The site on the DUF2470 domain-containing protein from Prochlorococcus posed a mixed chemical problem. Aromatic and aliphatic side chains lay among charged ones, so an antibody Fv had to cover greasy surface while offering partners to the polar groups it buried. Every structure and effect described here was a computed prediction, with no experiment behind it.

Target sequence: MNNDHKDTLKSFASFYGDLSNPINVKMISITPKLMKLEVDGENLDIYFDHTLIDSKDAHKTLVDMANSLSSSN

Starting Fv: VH: EVQLQQSGPDLVKPGASVKISCKTSGYTSNYGAMHWVKQSHGKSLEWIGGISFLSGRISYNQKFKDKATMTVDKSSSTGYMELRSLTSEDSAVYYCTRPPQRMTPPNIAAYWGQGTLVTVSS VL: DIQMTQTTSSLSASLGDRVTITCSASQGIDNELNWYQQKPDGTVKLLIYYASNLQSGVPSRFSGSGSGTDYSLTISNLEPEDIATYYCQQSYTDLWTFGGGTKLEIK

In silico complex, binder last:
Amino acid sequence: MNNDHKDTLKSFASFYGDLSNPINVKMISITPKLMKLEVDGENLDIYFDHTLIDSKDAHKTLVDMANSLSSSN
Amino acid sequence: EVQLQQSGPDLVKPGASVKISCKTSGYTSNYGAMHWVKQSHGKSLEWIGGISFLSGRISYNQKFKDKATMTVDKSSSTGYMELRSLTSEDSAVYYCTRPPQRMTPPNIAAYWGQGTLVTVSS
Amino acid sequence: DIQMTQTTSSLSASLGDRVTITCSASQGIDNELNWYQQKPDGTVKLLIYYASNLQSGVPSRFSGSGSGTDYSLTISNLEPEDIATYYCQQSYTDLWTFGGGTKLEIK
């Protein structure tokens, strides 16, 4: 997740965290309600639009969130 | 400024269907859900269901699963709810609501439409 | 389903009073409790989210408190525009439920 999706995590931090230039972004954890990121040494919570039911739902939700940031999806 | 503008009011006959629209303006992303709430005259607010603009995922209150159908049009930021097989018990005000724009807690009805009065005449 | 109970359906108070409206859940909801105001014309707005957070643009005379199953909304220094019905709602599950409402009247 952290190594393979670094650009996606930056986009999440930028859009959802309202951060102008996130440099170092890691995923710390995922719960059924939110994902917790570390952005340049500070915590950022990003809530899902529903309660996740399993790992497949988590993966699909993250993909959908990434696609919603793209106007050419 | 986020605004939710609903269609209506609607006067309809028993057995017919009605489709209520809720257009969002001032919302800057495809993320989030739209929820629908019923209020019969003099009664409490009752959740009908929600639909994600993100995925199209739908959750219904079991009471309404055979009565209401929700859809969204991402390109126009508009949600729809169709009520079918109308009876006098469906006469109510129907509200649409949406969460905050950012990925703050999503189960907050931060923005409300003006309500749509549906009257089912006998 | 999580049942939300507002045992007081109607409440009368005088201008300037402090008013407390209560709401209880049939199980713990981890502070995921929201308060709404419905004016007589049908207009609905969010007052308090997640038990105690004041929504932007809402007067500071409104406050929320509680935890677990028991929550309350307090209006200090009651004003004429506070004539409304107040609803609690849990968002702990994706299946929202509302309290029965408390109608506030100024005597």

Antibody residues are marked HC (heavy chain) or LC (light chain), and unmarked residues belong to the target. Numbering is sequential along each chain. Each step was compared with the parent, the best design up to that point.

## Step 1: HC 54 and LC 92

Consider HC Leu54His with LC Tyr92Arg, which together left predicted binding about the same. In the parent, HC Leu54 in CDR-H2 lay against Asp64 and Met65, and the backbone of LC Tyr92 in CDR-L3 hydrogen-bonded to Lys33. The variant could not be placed reliably, so the tie said little about either side chain. Neither mutation was kept.

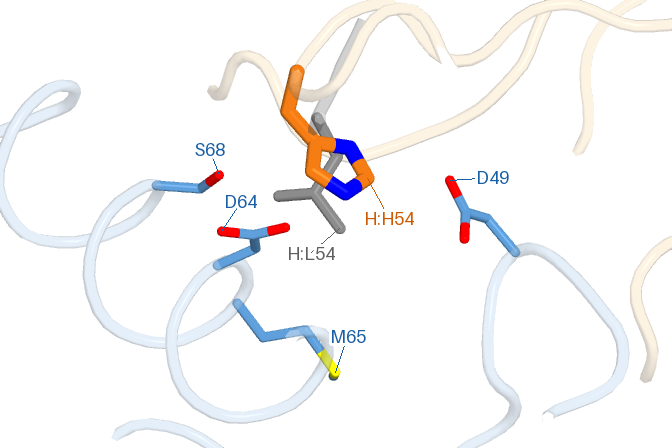
HC Leu54His near Asp49, Asp64, Met65 and Ser68, with the old side chain gray, the new one orange and target residues blue. These views use one predicted model apiece and draw its polar contacts as dashes; the text follows the consensus of the predictions, so the two can differ.

## Step 2: HC 57 and HC 102

Against the parent, the HC Arg57Trp and HC Arg102Lys variant roughly tied on predicted affinity. Tryptophan took over the CDR-H2 contact with His50. In CDR-H3, lysine preserved the salt bridge to Asp18 but lost arginine's hydrogen bond to the Phe15 backbone. Much of the chemistry was conserved, plausibly explaining the tie, and the parent stayed.

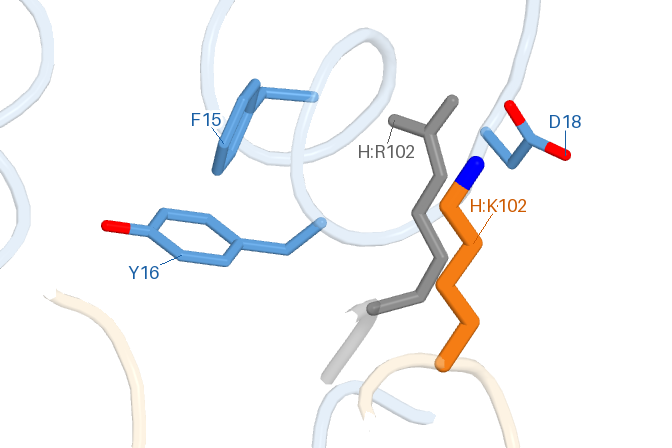
HC Arg102Lys with Phe15, Tyr16 and Asp18.

## Step 3: HC 29 and HC 107

HC Ser29Trp with HC Asn107Ala appeared to boost modelled binding. In CDR-H1, serine had touched Phe15, and the larger indole reached Leu69 too. HC 107 made no lasting contact before or after, but its CDR-H3 neighbours shifted: HC Met103 gained a backbone hydrogen bond to Tyr16 and contact with Tyr47, and HC Thr104 met Gly17, while some other contacts with Tyr47 and Phe48 lapsed. Either mutation could have been responsible, and both were carried forward.

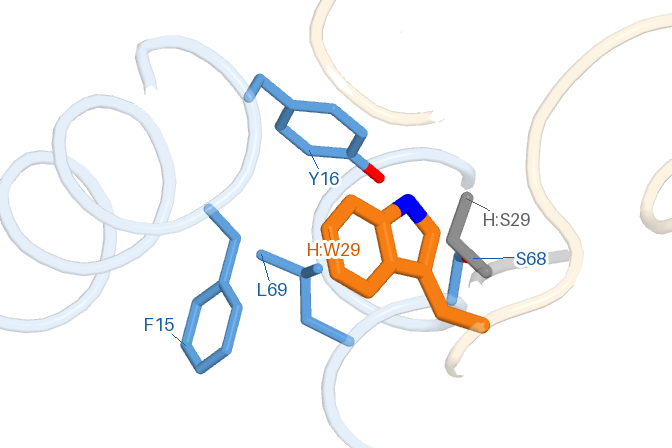
HC Ser29Trp with Phe15, Tyr16, Ser68 and Leu69.

## Step 4: HC 29 and HC 106

Predicted binding by the HC Trp29Leu and HC Pro106Tyr variant trailed that of the parent. Leucine touched Tyr16 instead of Phe15 and Leu69. In CDR-H3, proline had rested on Tyr47, whereas tyrosine found no stable partner. Losing proline's rigid ring may have loosened the loop, though the two effects could not be separated. The pair was dropped.

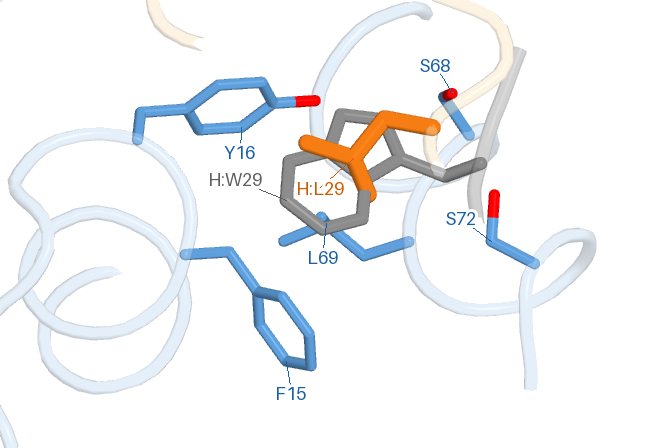
HC Trp29Leu with Phe15, Tyr16, Ser68, Leu69 and Ser72.

## Step 5: HC 29 and HC 103

Consider HC Trp29Ser with HC Met103Ser, which worsened predicted binding and were discarded. In the parent, HC Trp29 covered Phe15 and Leu69, while HC Met103 nestled among Tyr16, Tyr47 and Phe48 and made backbone hydrogen bonds to both tyrosines. Serine could hardly fill that aromatic space, but no dependable pose emerged to confirm this explanation.

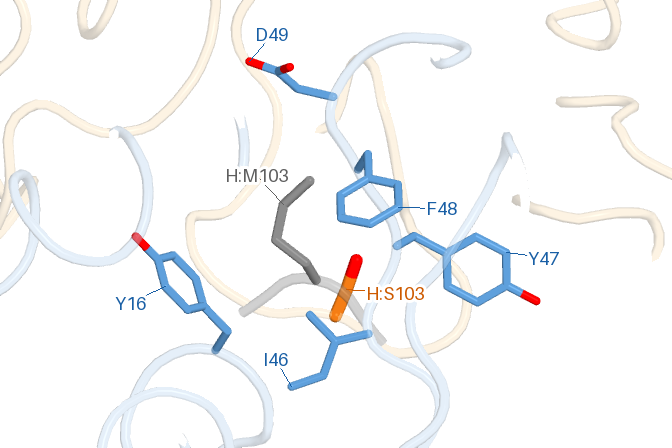
HC Met103Ser, laid onto the parent's pose, with Tyr16, Ile46, Tyr47, Phe48 and Asp49.

## Step 6: HC 105

Against the parent, the HC Pro105Lys variant won on predicted affinity. Both proline and lysine only grazed Tyr47, so direct contact did not explain the gain. Elsewhere, HC Ala107 reached Asp49 and the LC Ser91 backbone hydrogen-bonded to Lys33, while HC Met103 lost its packing against Tyr47. Removing this proline may have let CDR-H3 settle differently. The variant became the parent.

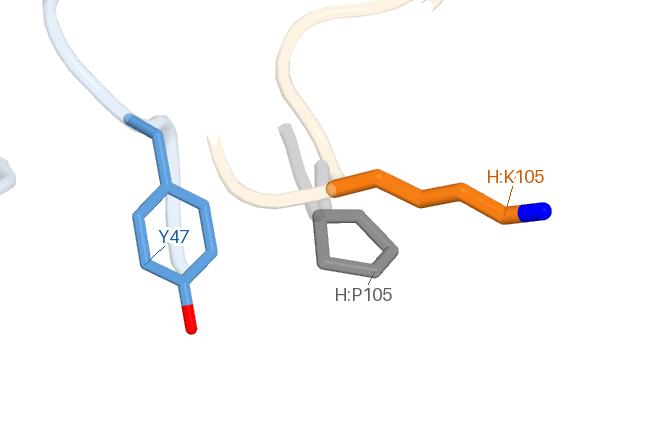
HC Pro105Lys beside Tyr47.

## Step 7: HC 52

HC Ser52Arg appeared to compromise modelled binding. This CDR-H2 serine had hydrogen-bonded to Asp49. Arginine reached instead to His50 and formed a salt bridge with Asp57, while HC Arg57 lost its packing against His50. A short hydroxyl side chain apparently suited this spot better than a long cation, even one with an acidic partner. Serine was retained.

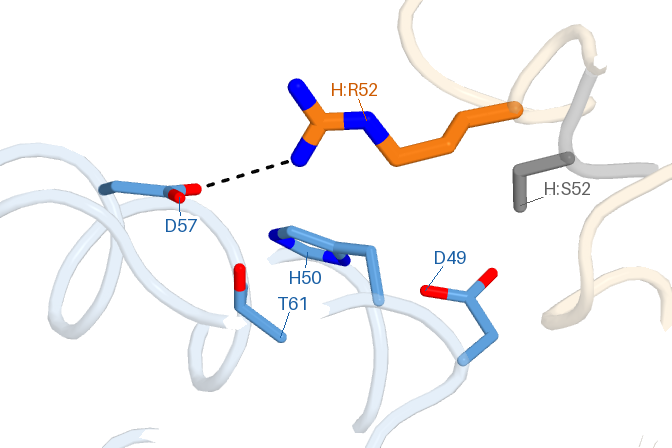
HC Ser52Arg with Asp49, His50, Asp57 and Thr61.

## Step 8: HC 101 and HC 102

Predicted binding by the HC Gln101Glu and HC Arg102Glu variant surpassed that of the parent. Neither CDR-H3 glutamate held a persistent target contact, and arginine's salt bridge to Asp18 disappeared. LC Glu32 gained packing against Lys33, while LC Asp94 lost a hydrogen bond to Thr51. These contacts did not account for the improvement, though they showed that the Asp18 bridge was dispensable. Both mutations were kept.

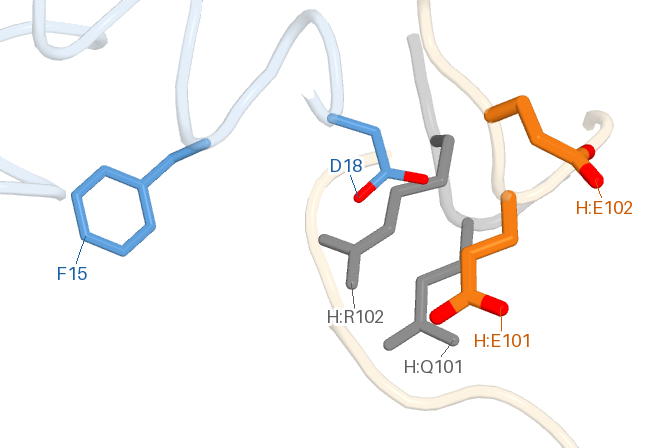
HC Arg102Glu and HC Gln101Glu with Phe15 and Asp18.

## Step 9: HC 52 and HC 104

Consider HC Ser52Val with HC Thr104Val, which sharply worsened predicted binding. HC Val104 touched Gly17 as threonine had. HC Val52, lacking a hydroxyl, traded the Asp49 hydrogen bond for contact with His50, and neighbouring CDR-H2 residues lost contacts with Asp64, Met65 and Ser68. That pointed toward HC 52 without clearing HC 104. Neither mutation was kept.

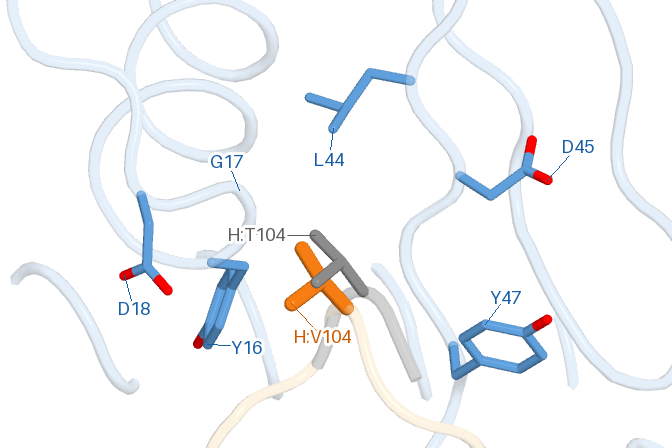
HC Thr104Val with Tyr16, Gly17, Asp18, Leu44, Asp45 and Tyr47.

## Step 10: HC 54

Against the parent, the HC Leu54Val variant lost on predicted affinity. Leucine had spanned Tyr16, Asp64, Met65 and Ser68, but valine kept only Asp64 and Ser68. The shorter side chain probably could not reach the hydrophobic part of the patch, and new HC Tyr31 contacts with Asp49 and Met65 did not compensate. Leucine stayed.

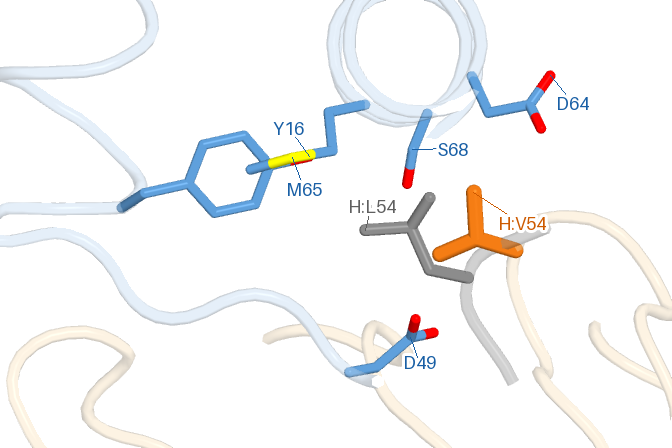
HC Leu54Val with Tyr16, Asp49, Asp64, Met65 and Ser68.

## Step 11: HC 29

HC Trp29Ser appeared to be neutral for modelled binding, and the parent stood. Tryptophan by now touched only Phe15, and serine made no steady contact. The indole therefore seemed to contribute little. This hinted that the other mutations in steps 3, 4 and 5 had mattered more, although those were tested in earlier parents.

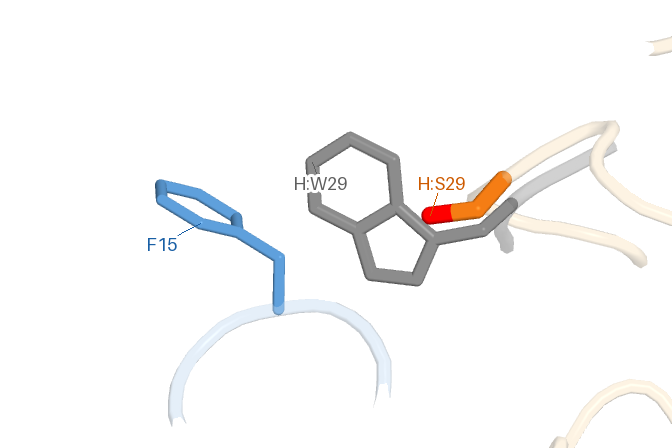
HC Trp29Ser beside Phe15.

## Step 12: HC 52 and LC 32

Predicted binding by the HC Ser52Tyr and LC Glu32Val variant fell short of the parent's. Tyrosine lay against Asp49 and His50 without serine's hydrogen bond, and CDR-H2 lost contacts with Asp64 and Ser68. In CDR-L1, valine gave up glutamate's salt bridge to Lys33. Either lost polar pairing could have been costly, and both mutations were dropped.

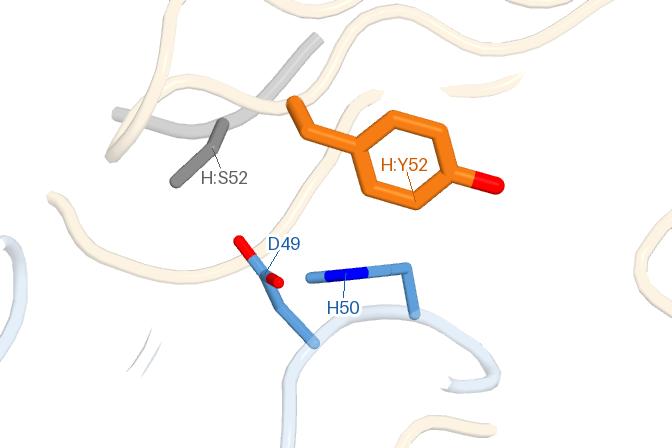
HC Ser52Tyr with Asp49 and His50.

## Step 13: HC 106

Consider HC Pro106Glu, which greatly weakened predicted binding and was discarded. Glutamate still touched Tyr47, but the LC Tyr92 backbone lost its hydrogen bond to Lys33. Contact with Tyr47 was evidently not enough. Proline probably supplied a loop shape and a compact nonpolar face that a flexible, charged residue could not.

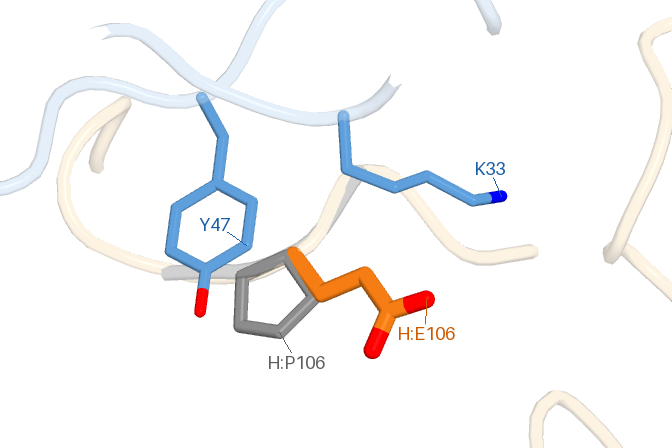
HC Pro106Glu with Lys33 and Tyr47.

## Step 14: HC 57 and LC 92

Against the parent, the HC Arg57Met and LC Tyr92Trp variant lost on predicted affinity. Methionine touched His50 and Asp57 but lacked arginine's hydrogen bond to His50. LC Trp92 preserved the backbone bond to Lys33, although packing weakened at Lys33, Asp64 and Ser68. With tryptophan tolerated at HC 57 in step 2, arginine could not be called essential. The parent remained.

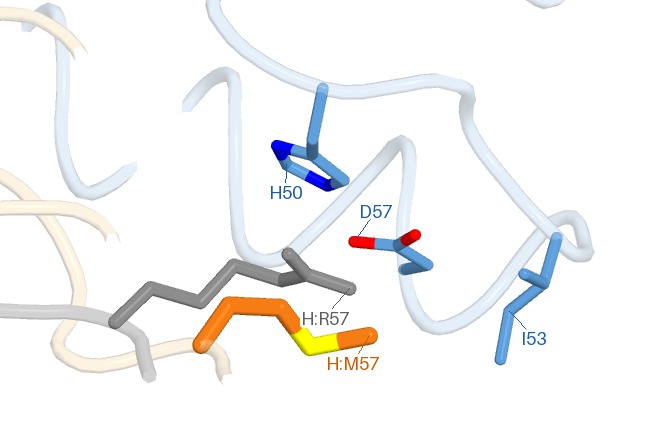
HC Arg57Met with His50, Ile53 and Asp57.

## Step 15: HC 106 and LC 91

HC Pro106Ser with LC Ser91Gly appeared to compromise modelled binding severely. HC Ser106 still met Tyr47, but LC Gly91 in CDR-L3 lost the backbone hydrogen bond to Lys33. The pose shifted, forming some new contacts while CDR-H2 lost others at His50, Asp64 and Ser68. Both mutations add backbone freedom, which may have unsettled the loops. Neither was kept.

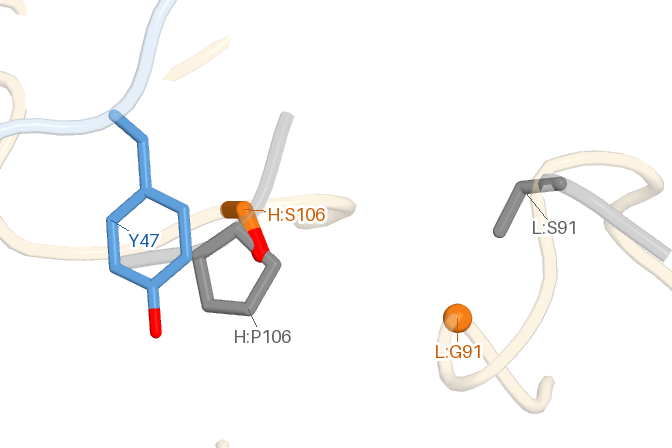
HC Pro106Ser and LC Ser91Gly with Tyr47.

## What the target asked of a binder

The best design came from step 8 and carried HC Ser29Trp, Gln101Glu, Arg102Glu, Pro105Lys and Asn107Ala, all on the heavy chain. It was predicted to bind far better than the starting Fv, with moderate confidence in the modelled interface.

Final Fv: VH: EVQLQQSGPDLVKPGASVKISCKTSGYTWNYGAMHWVKQSHGKSLEWIGGISFLSGRISYNQKFKDKATMTVDKSSSTGYMELRSLTSEDSAVYYCTRPPEEMTKPAIAAYWGQGTLVTVSS VL: DIQMTQTTSSLSASLGDRVTITCSASQGIDNELNWYQQKPDGTVKLLIYYASNLQSGVPSRFSGSGSGTDYSLTISNLEPEDIATYYCQQSYTDLWTFGGGTKLEIK

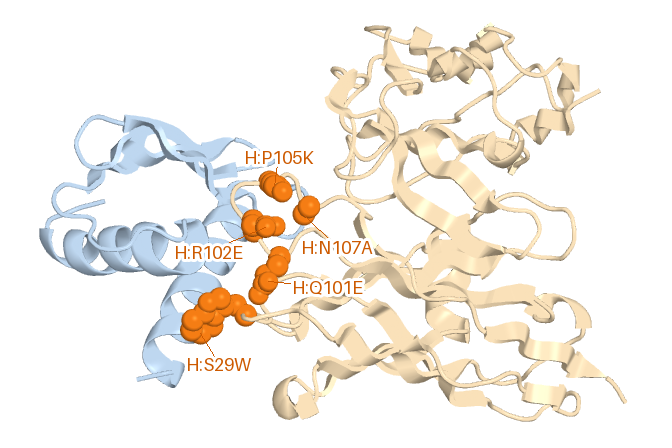
The final complex, with the target pale blue, the binder pale orange and the side chains that differ from the start as orange spheres.

The predictions favored a small hydrogen-bonding serine at HC 52 for Asp49, a leucine at HC 54 long enough to reach Tyr16 and Met65, and a rigid proline at HC 106 against Tyr47. On weaker evidence from paired mutations, they favored hydrophobic HC Met103 beside Tyr16, acidic LC Glu32 opposite Lys33, and intact backbone bonds from CDR-L3 to that same lysine.

Bulk at HC 29 and a salt bridge to Asp18 seemed optional, and the gains all involved changing CDR-H3 residues outside these anchors. The predictions argued against bulky or greasy replacements at HC 52, shortening HC 54 to valine, and giving up the proline at HC 106.